Design review of a minibinder for a LuxR-type helix-turn-helix protein

The starting design was a 94-residue minibinder of four helices, and the modelling could not place it on its target with confidence. That target was an HTH luxR-type domain-containing protein from Streptomycetaceae, possibly just one domain of it. Every structure and binding verdict here was computed, and none was measured.

Target sequence: MAIDEHWDDVDFRILALMRDGLSDATIGRKLSRGHRTIQRRICHMMASLGVSGRFALGLKVAELNLLAGQDATGHARELTGLRQ

Starting design: SSEAEREAALQRFKELEVAAFDEIYGSMSEDAKDRIDEALYGDDDDEPLSLEERARNGKRIARNLLRKAPLSPRAQRLLREYIEAIKEVLRLNQ

Predicted structure:
Amino acid sequence: MAIDEHWDDVDFRILALMRDGLSDATIGRKLSRGHRTIQRRICHMMASLGVSGRFALGLKVAELNLLAGQDATGHARELTGLRQ
Amino acid sequence: SSEAEREAALQRFKELEVAAFDEIYGSMSEDAKDRIDEALYGDDDDEPLSLEERARNGKRIARNLLRKAPLSPRAQRLLREYIEAIKEVLRLNQ
């Protein structure tokens, strides 16, 4: 709750794309941002969660279930009808 | 122009941007990547560029790269396709 008060949709999209193994540069292009901007957002997320390094960030994100229900692009999966 | 045509043009523009710059960035220094990223996307994360600004920046940068950079034939083809996709996006959003 309090952690994501300062995080936005772009931050959650970054995490989902990192989970899929994309580089900062490719994440940036997919989100219309430079790779340095992606790096700064990742550093902010690590500081917010009190972790050092991307592996620790990934473990903490999973522990806190911050990406539940999101697809590879960070968008929530829509389940509003019959299965496709 | 219809909404479907605009959406298809936008999707092609974004796909070609990814493909072209993925092809090119693999051989560039970090400083060169930083300059191109800033030129494409601006320097203010909190105020992203409009579609028109993004497209015009992309076209200018692609033309400069085609004129001045030692590019592989695949990178050259991707940048030319990217420029054409940009022209279509701009045409459909007038």

Each round mutated the parent, meaning the best binder up to that point. Residues belong to the binder unless marked as the target's.

Round 1 combined Glu17Lys + Tyr25Gln in helix 1, Glu30Leu in helix 2 and Pro48Glu in a loop. With the parent unplaced, none had known contacts. Predicted affinity was lower than the parent's. The variant's position was also uncertain, so contacts offered no explanation.

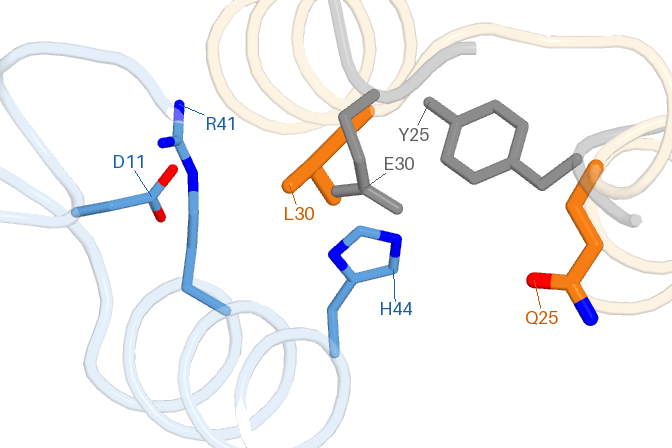
Glu30Leu and Tyr25Gln with target Asp11, Arg41 and His44, the old binder overlaid on the new pose (old side chains gray, new ones orange, target residues blue). In every panel, a dashed line is a polar contact in that particular model; the text counts only contacts that most of the models share.

Round 2, Asp22Gln + Asp45Lys, replaced two acids without known partners, in helix 1 and the loop after helix 2. The pair was computed to be worse than the parent. Again no reliable pose emerged, though losing negative charge may have been unhelpful against an arginine-rich target.

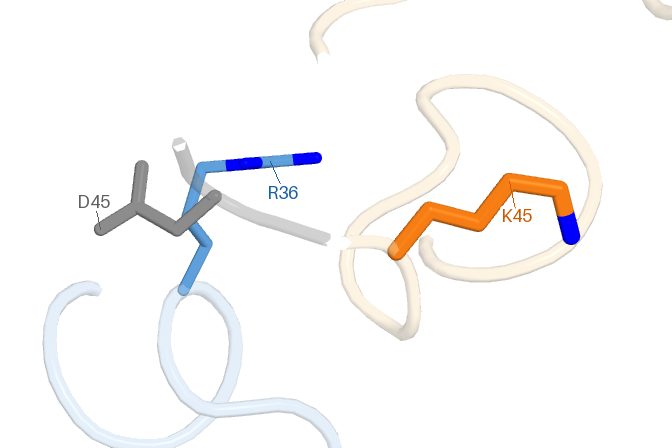
Asp45Lys with target Arg36, the old binder overlaid on the new pose.

Round 3 made Lys14Ile + Glu17Ala + Val18Lys in helix 1, plus Asp45Ser in the loop, all without assignable contacts. Scored against the parent, its predicted binding was judged worse. It too remained unplaced, leaving the cause open.

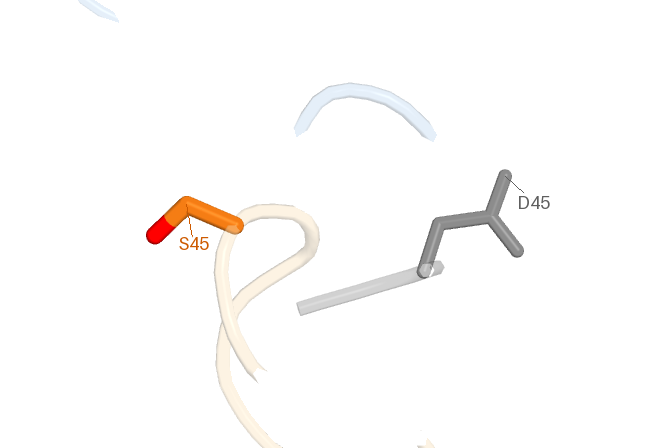
Asp45Ser, the old binder overlaid on the new pose, with no target residue close enough to draw.

Round 4, Leu79Phe, enlarged a hydrophobic helix 4 residue with no known target partner. Modelled affinity fell below the parent's, and there was still no trustworthy interface to explain why.

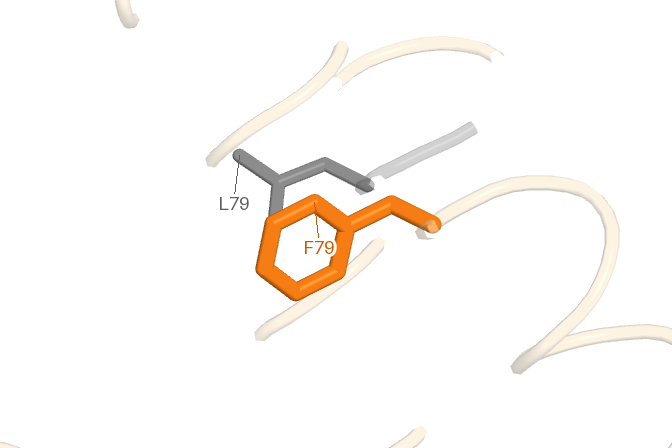
Leu79Phe, with no target residue within drawing range.

Round 5, Arg54Gln, exchanged a helix 3 arginine, likewise without known contacts, for a neutral amide. It was predicted to be far better than the parent. The binder now settled on the target, with Gln54 hydrogen-bonded to target Ser32. That serine lies among target Arg29, Lys30 and Arg33, so the arginine had probably been repelled where glutamine could approach. This variant became the parent.

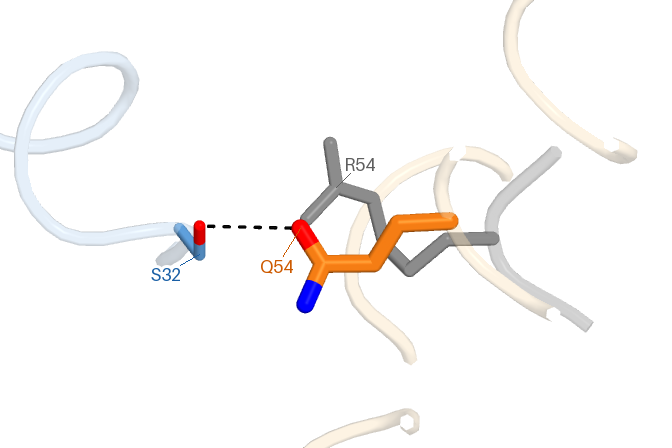
Arg54Gln with target Ser32.

Round 6 made Asp34Ser + Tyr41Ser in helix 2. Asp34 had rested against target Arg36 in a salt bridge, and Tyr41 had lain across target Arg29, Ser32 and Arg33. Expected binding was judged far worse than the parent's. The pose became uncertain, plausibly because serine supplies neither the charge nor the broad ring, although the two losses could not be separated.

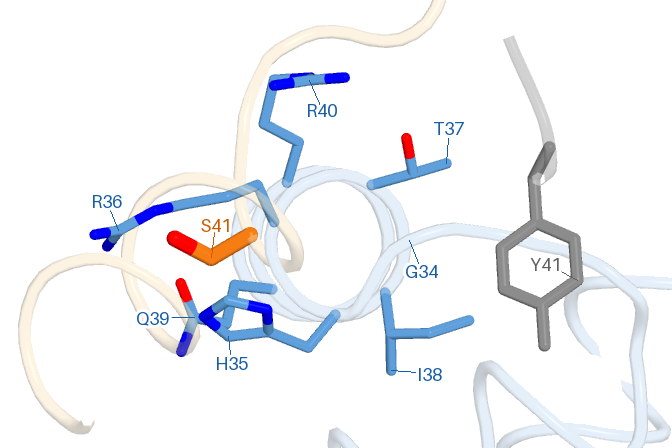
Tyr41Ser with target residues Gly34 through Arg40, the variant overlaid on the parent's pose.

Round 7 combined Glu7Ile + Phe21Met + Asp37Ala + Asp45His. Glu7 had no lasting contact, while Phe21 leaned on target Arg29. Asp37 sat against target Gly34 and hydrogen-bonded to target His35, including its backbone. Asp45 touched target Thr37 and formed salt bridges with target Arg33 and Arg41. Predicted affinity was far below the parent's, and the binder could no longer be placed. Removing two well-connected carboxylates and an aromatic ring together was the likely cause.

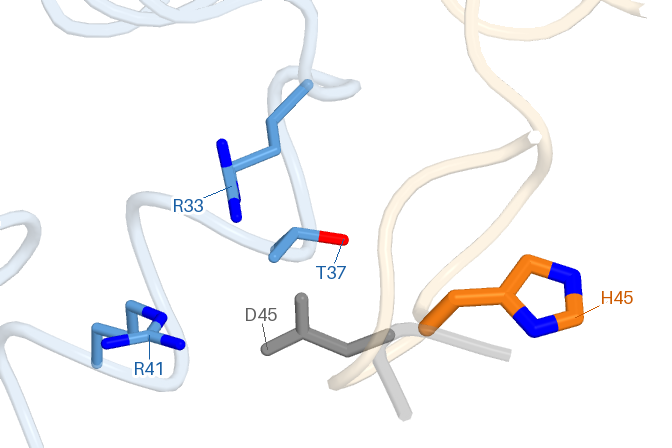
Asp45His with target Arg33, Thr37 and Arg41.

Round 8 was Tyr25Trp + Lys33Arg. Tyr25, in helix 1, had touched only target Ala25, and Lys33, in helix 2, had no regular partner. The pair was computed to be better than the parent. Trp25 reached target Ala25, Arg29 and His35, the binder's Arg33 grazed target His35, and Val18 gained contact with target Arg29. The larger indole probably covered more surface, but neither mutation was tested alone. Both were carried forward.

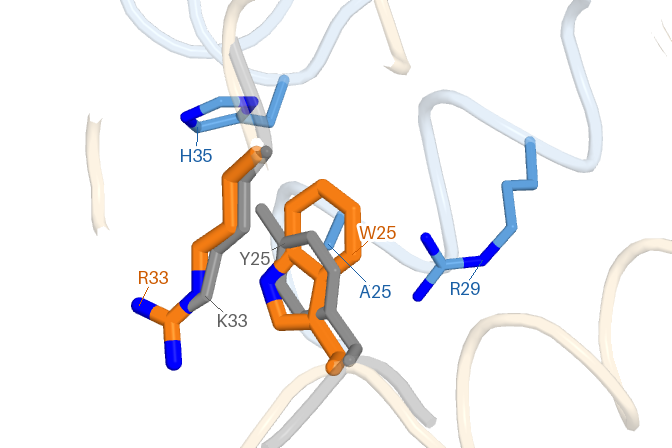
Tyr25Trp and Lys33Arg with target Ala25, Arg29 and His35.

Round 9 made Lys14Gly + Glu17Asp + Tyr41Trp + Asp45Asn. Lys14 had lain against target Lys30 and hydrogen-bonded to target Ser32 and the backbone of target Arg29, which Glu17 brushed. Tyr41 covered target Arg29, Ser32 and Arg33. Asp45 held its two salt bridges, its contact with target Thr37 and a backbone hydrogen bond to target Arg33. Modelled binding was judged far worse, with no dependable pose. Glycine removes a side chain and weakens helices, asparagine cannot form salt bridges, and tryptophan may not have fitted. Any of these could have contributed.

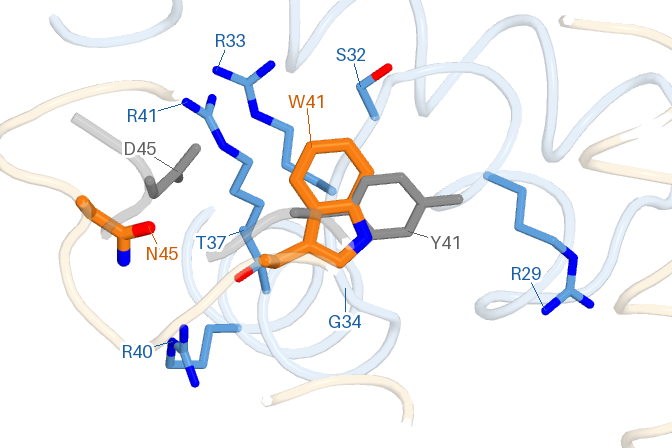
Tyr41Trp and Asp45Asn with target Arg29, Ser32, Arg33, Thr37 and Arg41, the variant overlaid on the parent's pose.

Round 10 combined Glu17Arg + Phe21Tyr + Arg33Gly + Asp37Ala. Glu17 and Phe21 had met target Arg29, the former only lightly. The binder's Arg33 skimmed target His35, to which Asp37 was hydrogen-bonded. Predicted affinity dropped far below the parent's, and the placement was lost. Alanine could not keep those hydrogen bonds, while the new arginine may have repelled target Arg29 and the glycine may have loosened helix 2.

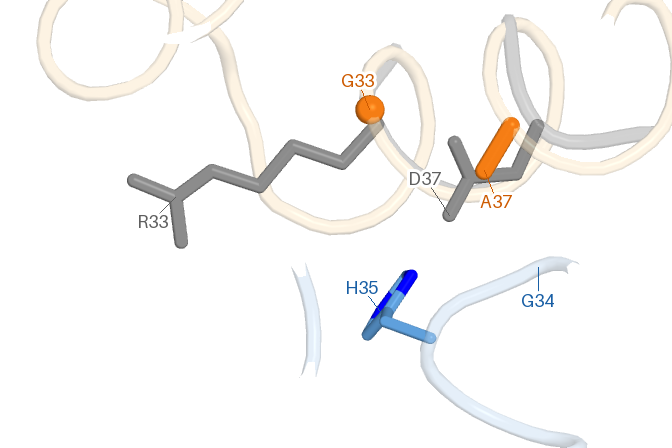
Asp37Ala and Arg33Gly with target Gly34 and His35, the variant overlaid on the parent's pose.

Round 11 made Asp22Tyr + Tyr41Glu + Pro48Ala + Gln54Asp. Asp22 had a hydrogen bond to target Thr26 and a salt bridge with target Arg29. Tyr41 covered its usual patch, Pro48 brushed target Arg33, and Gln54 bonded to target Ser32. The variant was computed to be far worse than the parent. It sat differently: Tyr22 met target Cys43, Glu41 and Ala48 had no persistent partners, and Asp54 hydrogen-bonded to target His35 and Arg36, also forming a salt bridge with the latter. The new contacts apparently could not make up for the original arrangement.

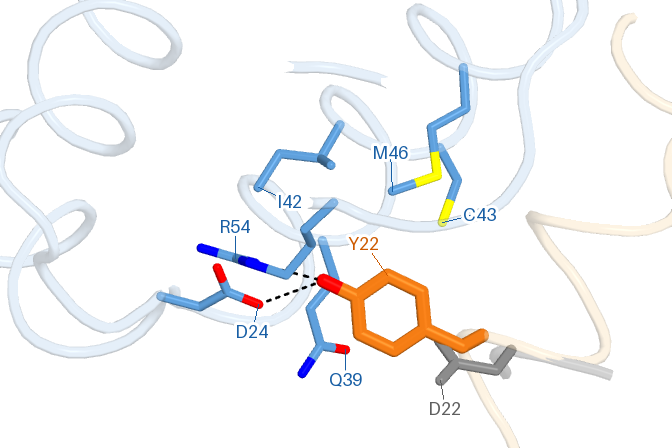
Asp22Tyr with target Gln39, Ile42, Cys43 and Met46, the old binder overlaid on the new pose.

Round 12, Ala69Ser + Pro70Lys, changed two loop residues that did not engage the target. Its predicted binding was judged about equal to that of the parent, which was kept. The replacements also stayed clear, which probably explained the tolerance.

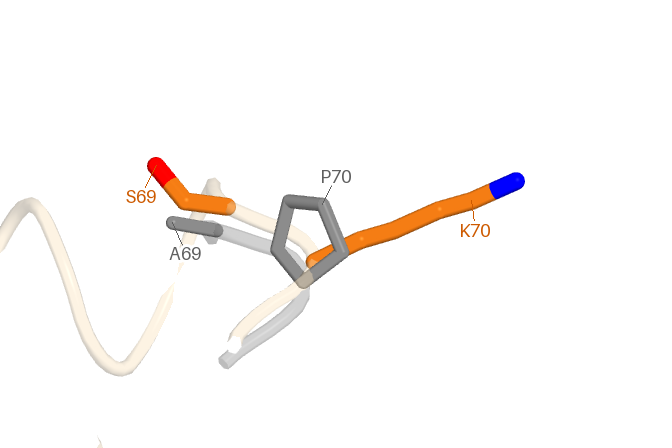
Ala69Ser and Pro70Lys, with no target residue near enough to show.

Round 13 combined Glu17Asn + Asp22Gln + Asp34Ser + Pro48Ala. Glu17 and Pro48 had only grazed target Arg29 and Arg33, respectively. Asp22 bonded to target Thr26 and Arg29, and Asp34 paired with target Arg36 while hydrogen-bonding to target His35. Expected affinity was far lower than the parent's. No reliable pose remained, probably because three acids, two of them in salt bridges, had become neutral.

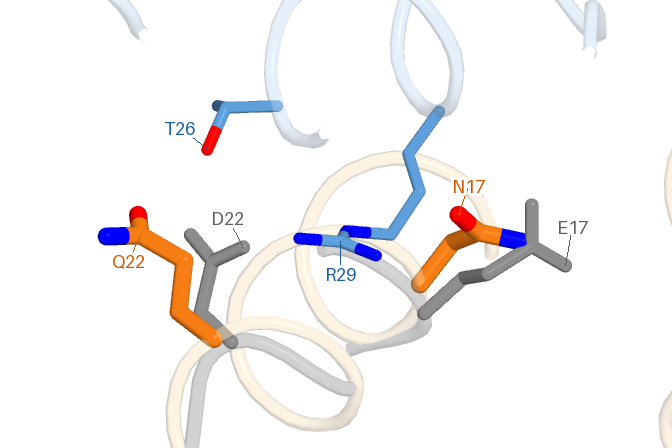
Asp22Gln and Glu17Asn with target Thr26 and Arg29, the variant overlaid on the parent's pose.

Round 14, Gln11Glu, added an acid at a helix 1 position with no lasting target contact. It was computed to be roughly equivalent to the parent and was not adopted. Glu11 found no partner either, suggesting that extra negative charge did little without one.

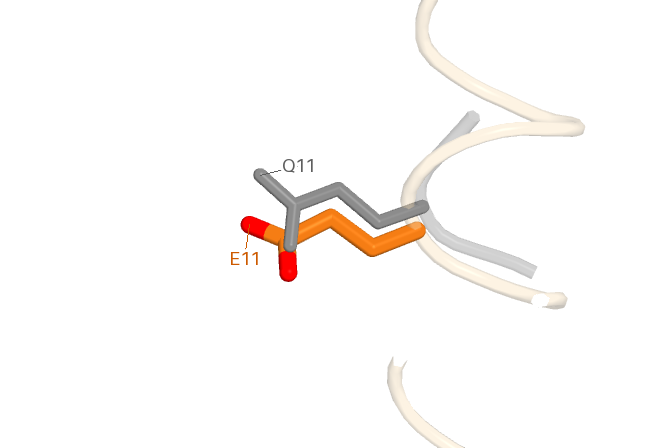
Gln11Glu, with no target residue close enough to draw.

Round 15, Glu84Ala + Gln94Ala, trimmed residues in helix 4 and at the C-terminus, both outside the interface. Modelled binding was judged similar, and the parent stayed. Neither alanine engaged the target, so this acid seemed dispensable.

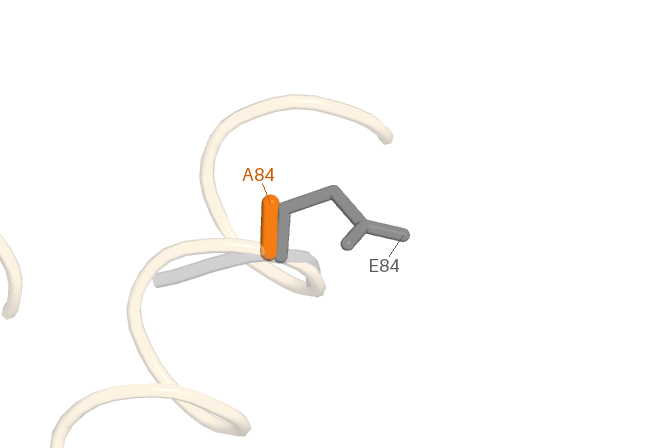
Glu84Ala, with no target residue within drawing range.

Round 16 was Phe21Gln + Asp34Met. Phe21 had pressed against target Arg29, and Asp34 had held target His35 and Arg36. Predicted affinity was far lower than the parent's, and the pose became uncertain. Glutamine offers no ring for an arginine to lie against and methionine no countercharge, so either loss may have mattered.

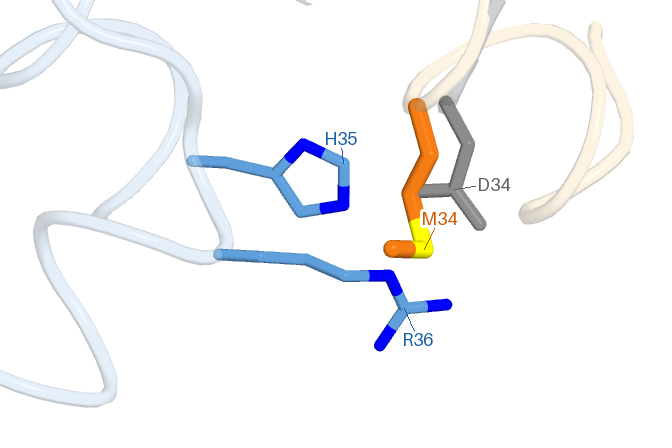
Asp34Met with target His35 and Arg36, the variant overlaid on the parent's pose.

Round 17 combined Leu10Ala + Ile36Val + Leu65Phe, in helices 1, 2 and 3, with Ala69Ser in a loop. None of the old residues touched the target consistently. The variant was computed to be better than the parent. The new residues made no lasting contacts either, so the interface did not explain the gain, and altered packing within the binder was only a possibility. All four were carried forward.

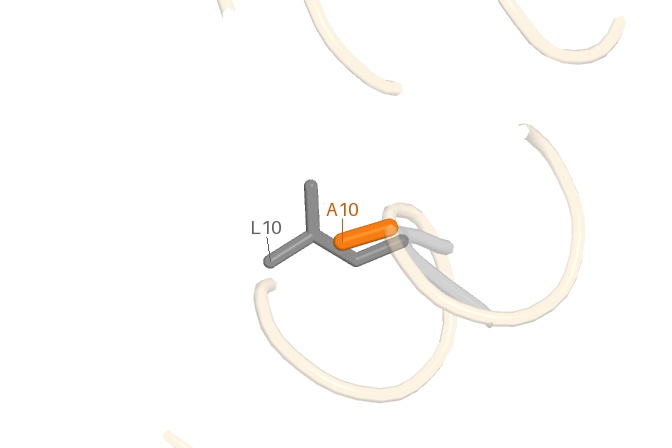
Leu10Ala, with no target residue near enough to show.

Round 18 made Asp22Glu + Tyr41Arg. Asp22 had nestled against target Thr26, hydrogen-bonding to it and pairing with target Arg29, while Tyr41 spanned target Arg29, Ser32 and Arg33. Predicted binding was judged far worse than the parent's, and the binder could not be placed. Arginine probably suited a site between two target arginines poorly, and the longer glutamate may have disturbed the hydrogen bond despite keeping the charge.

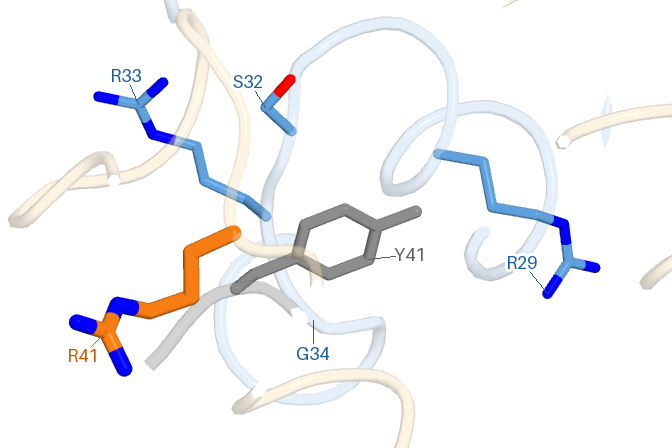
Tyr41Arg with target Arg29, Ser32, Arg33 and Gly34, the variant overlaid on the parent's pose.

The best design overall was the round 17 variant, carrying Leu10Ala + Tyr25Trp + Lys33Arg + Ile36Val + Arg54Gln + Leu65Phe + Ala69Ser. It had a confidently modelled interface and was predicted to bind far better than the start.

Final design: SSEAEREAAAQRFKELEVAAFDEIWGSMSEDARDRVDEALYGDDDDEPLSLEEQARNGKRIARNFLRKSPLSPRAQRLLREYIEAIKEVLRLNQ

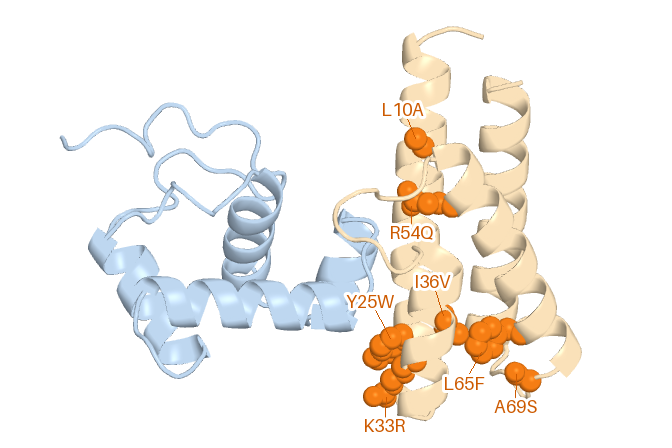
The final complex, with the target pale blue, the binder pale orange and side chains that differ from the start as orange spheres.

Against the target's basic stretch from Ala25 to Arg41, the predictions favored well-placed acids. Asp22 served target Thr26 and Arg29, Glu30 and Asp34 paired with target Arg36, Asp34 and Asp37 hydrogen-bonded to target His35, and Asp45 bridged target Arg33 and Arg41. They also favored nonpolar and aromatic cover around target Arg29, from Val18, Phe21, Trp25 and Tyr41. Target Ser32 took hydrogen bonds from Lys14 and Gln54, and glutamine in place of arginine at 54 was the only gain traced to a single mutation.

The predictions argued against restoring that arginine, neutralizing the interface aspartates or replacing Phe21 or Tyr41, even with similar residues. Those acids and rings were only ever changed alongside other residues, so their individual importance remained an inference. Positions 11, 69, 70, 84 and 94 tolerated the changes tried and looked like the safest places to vary.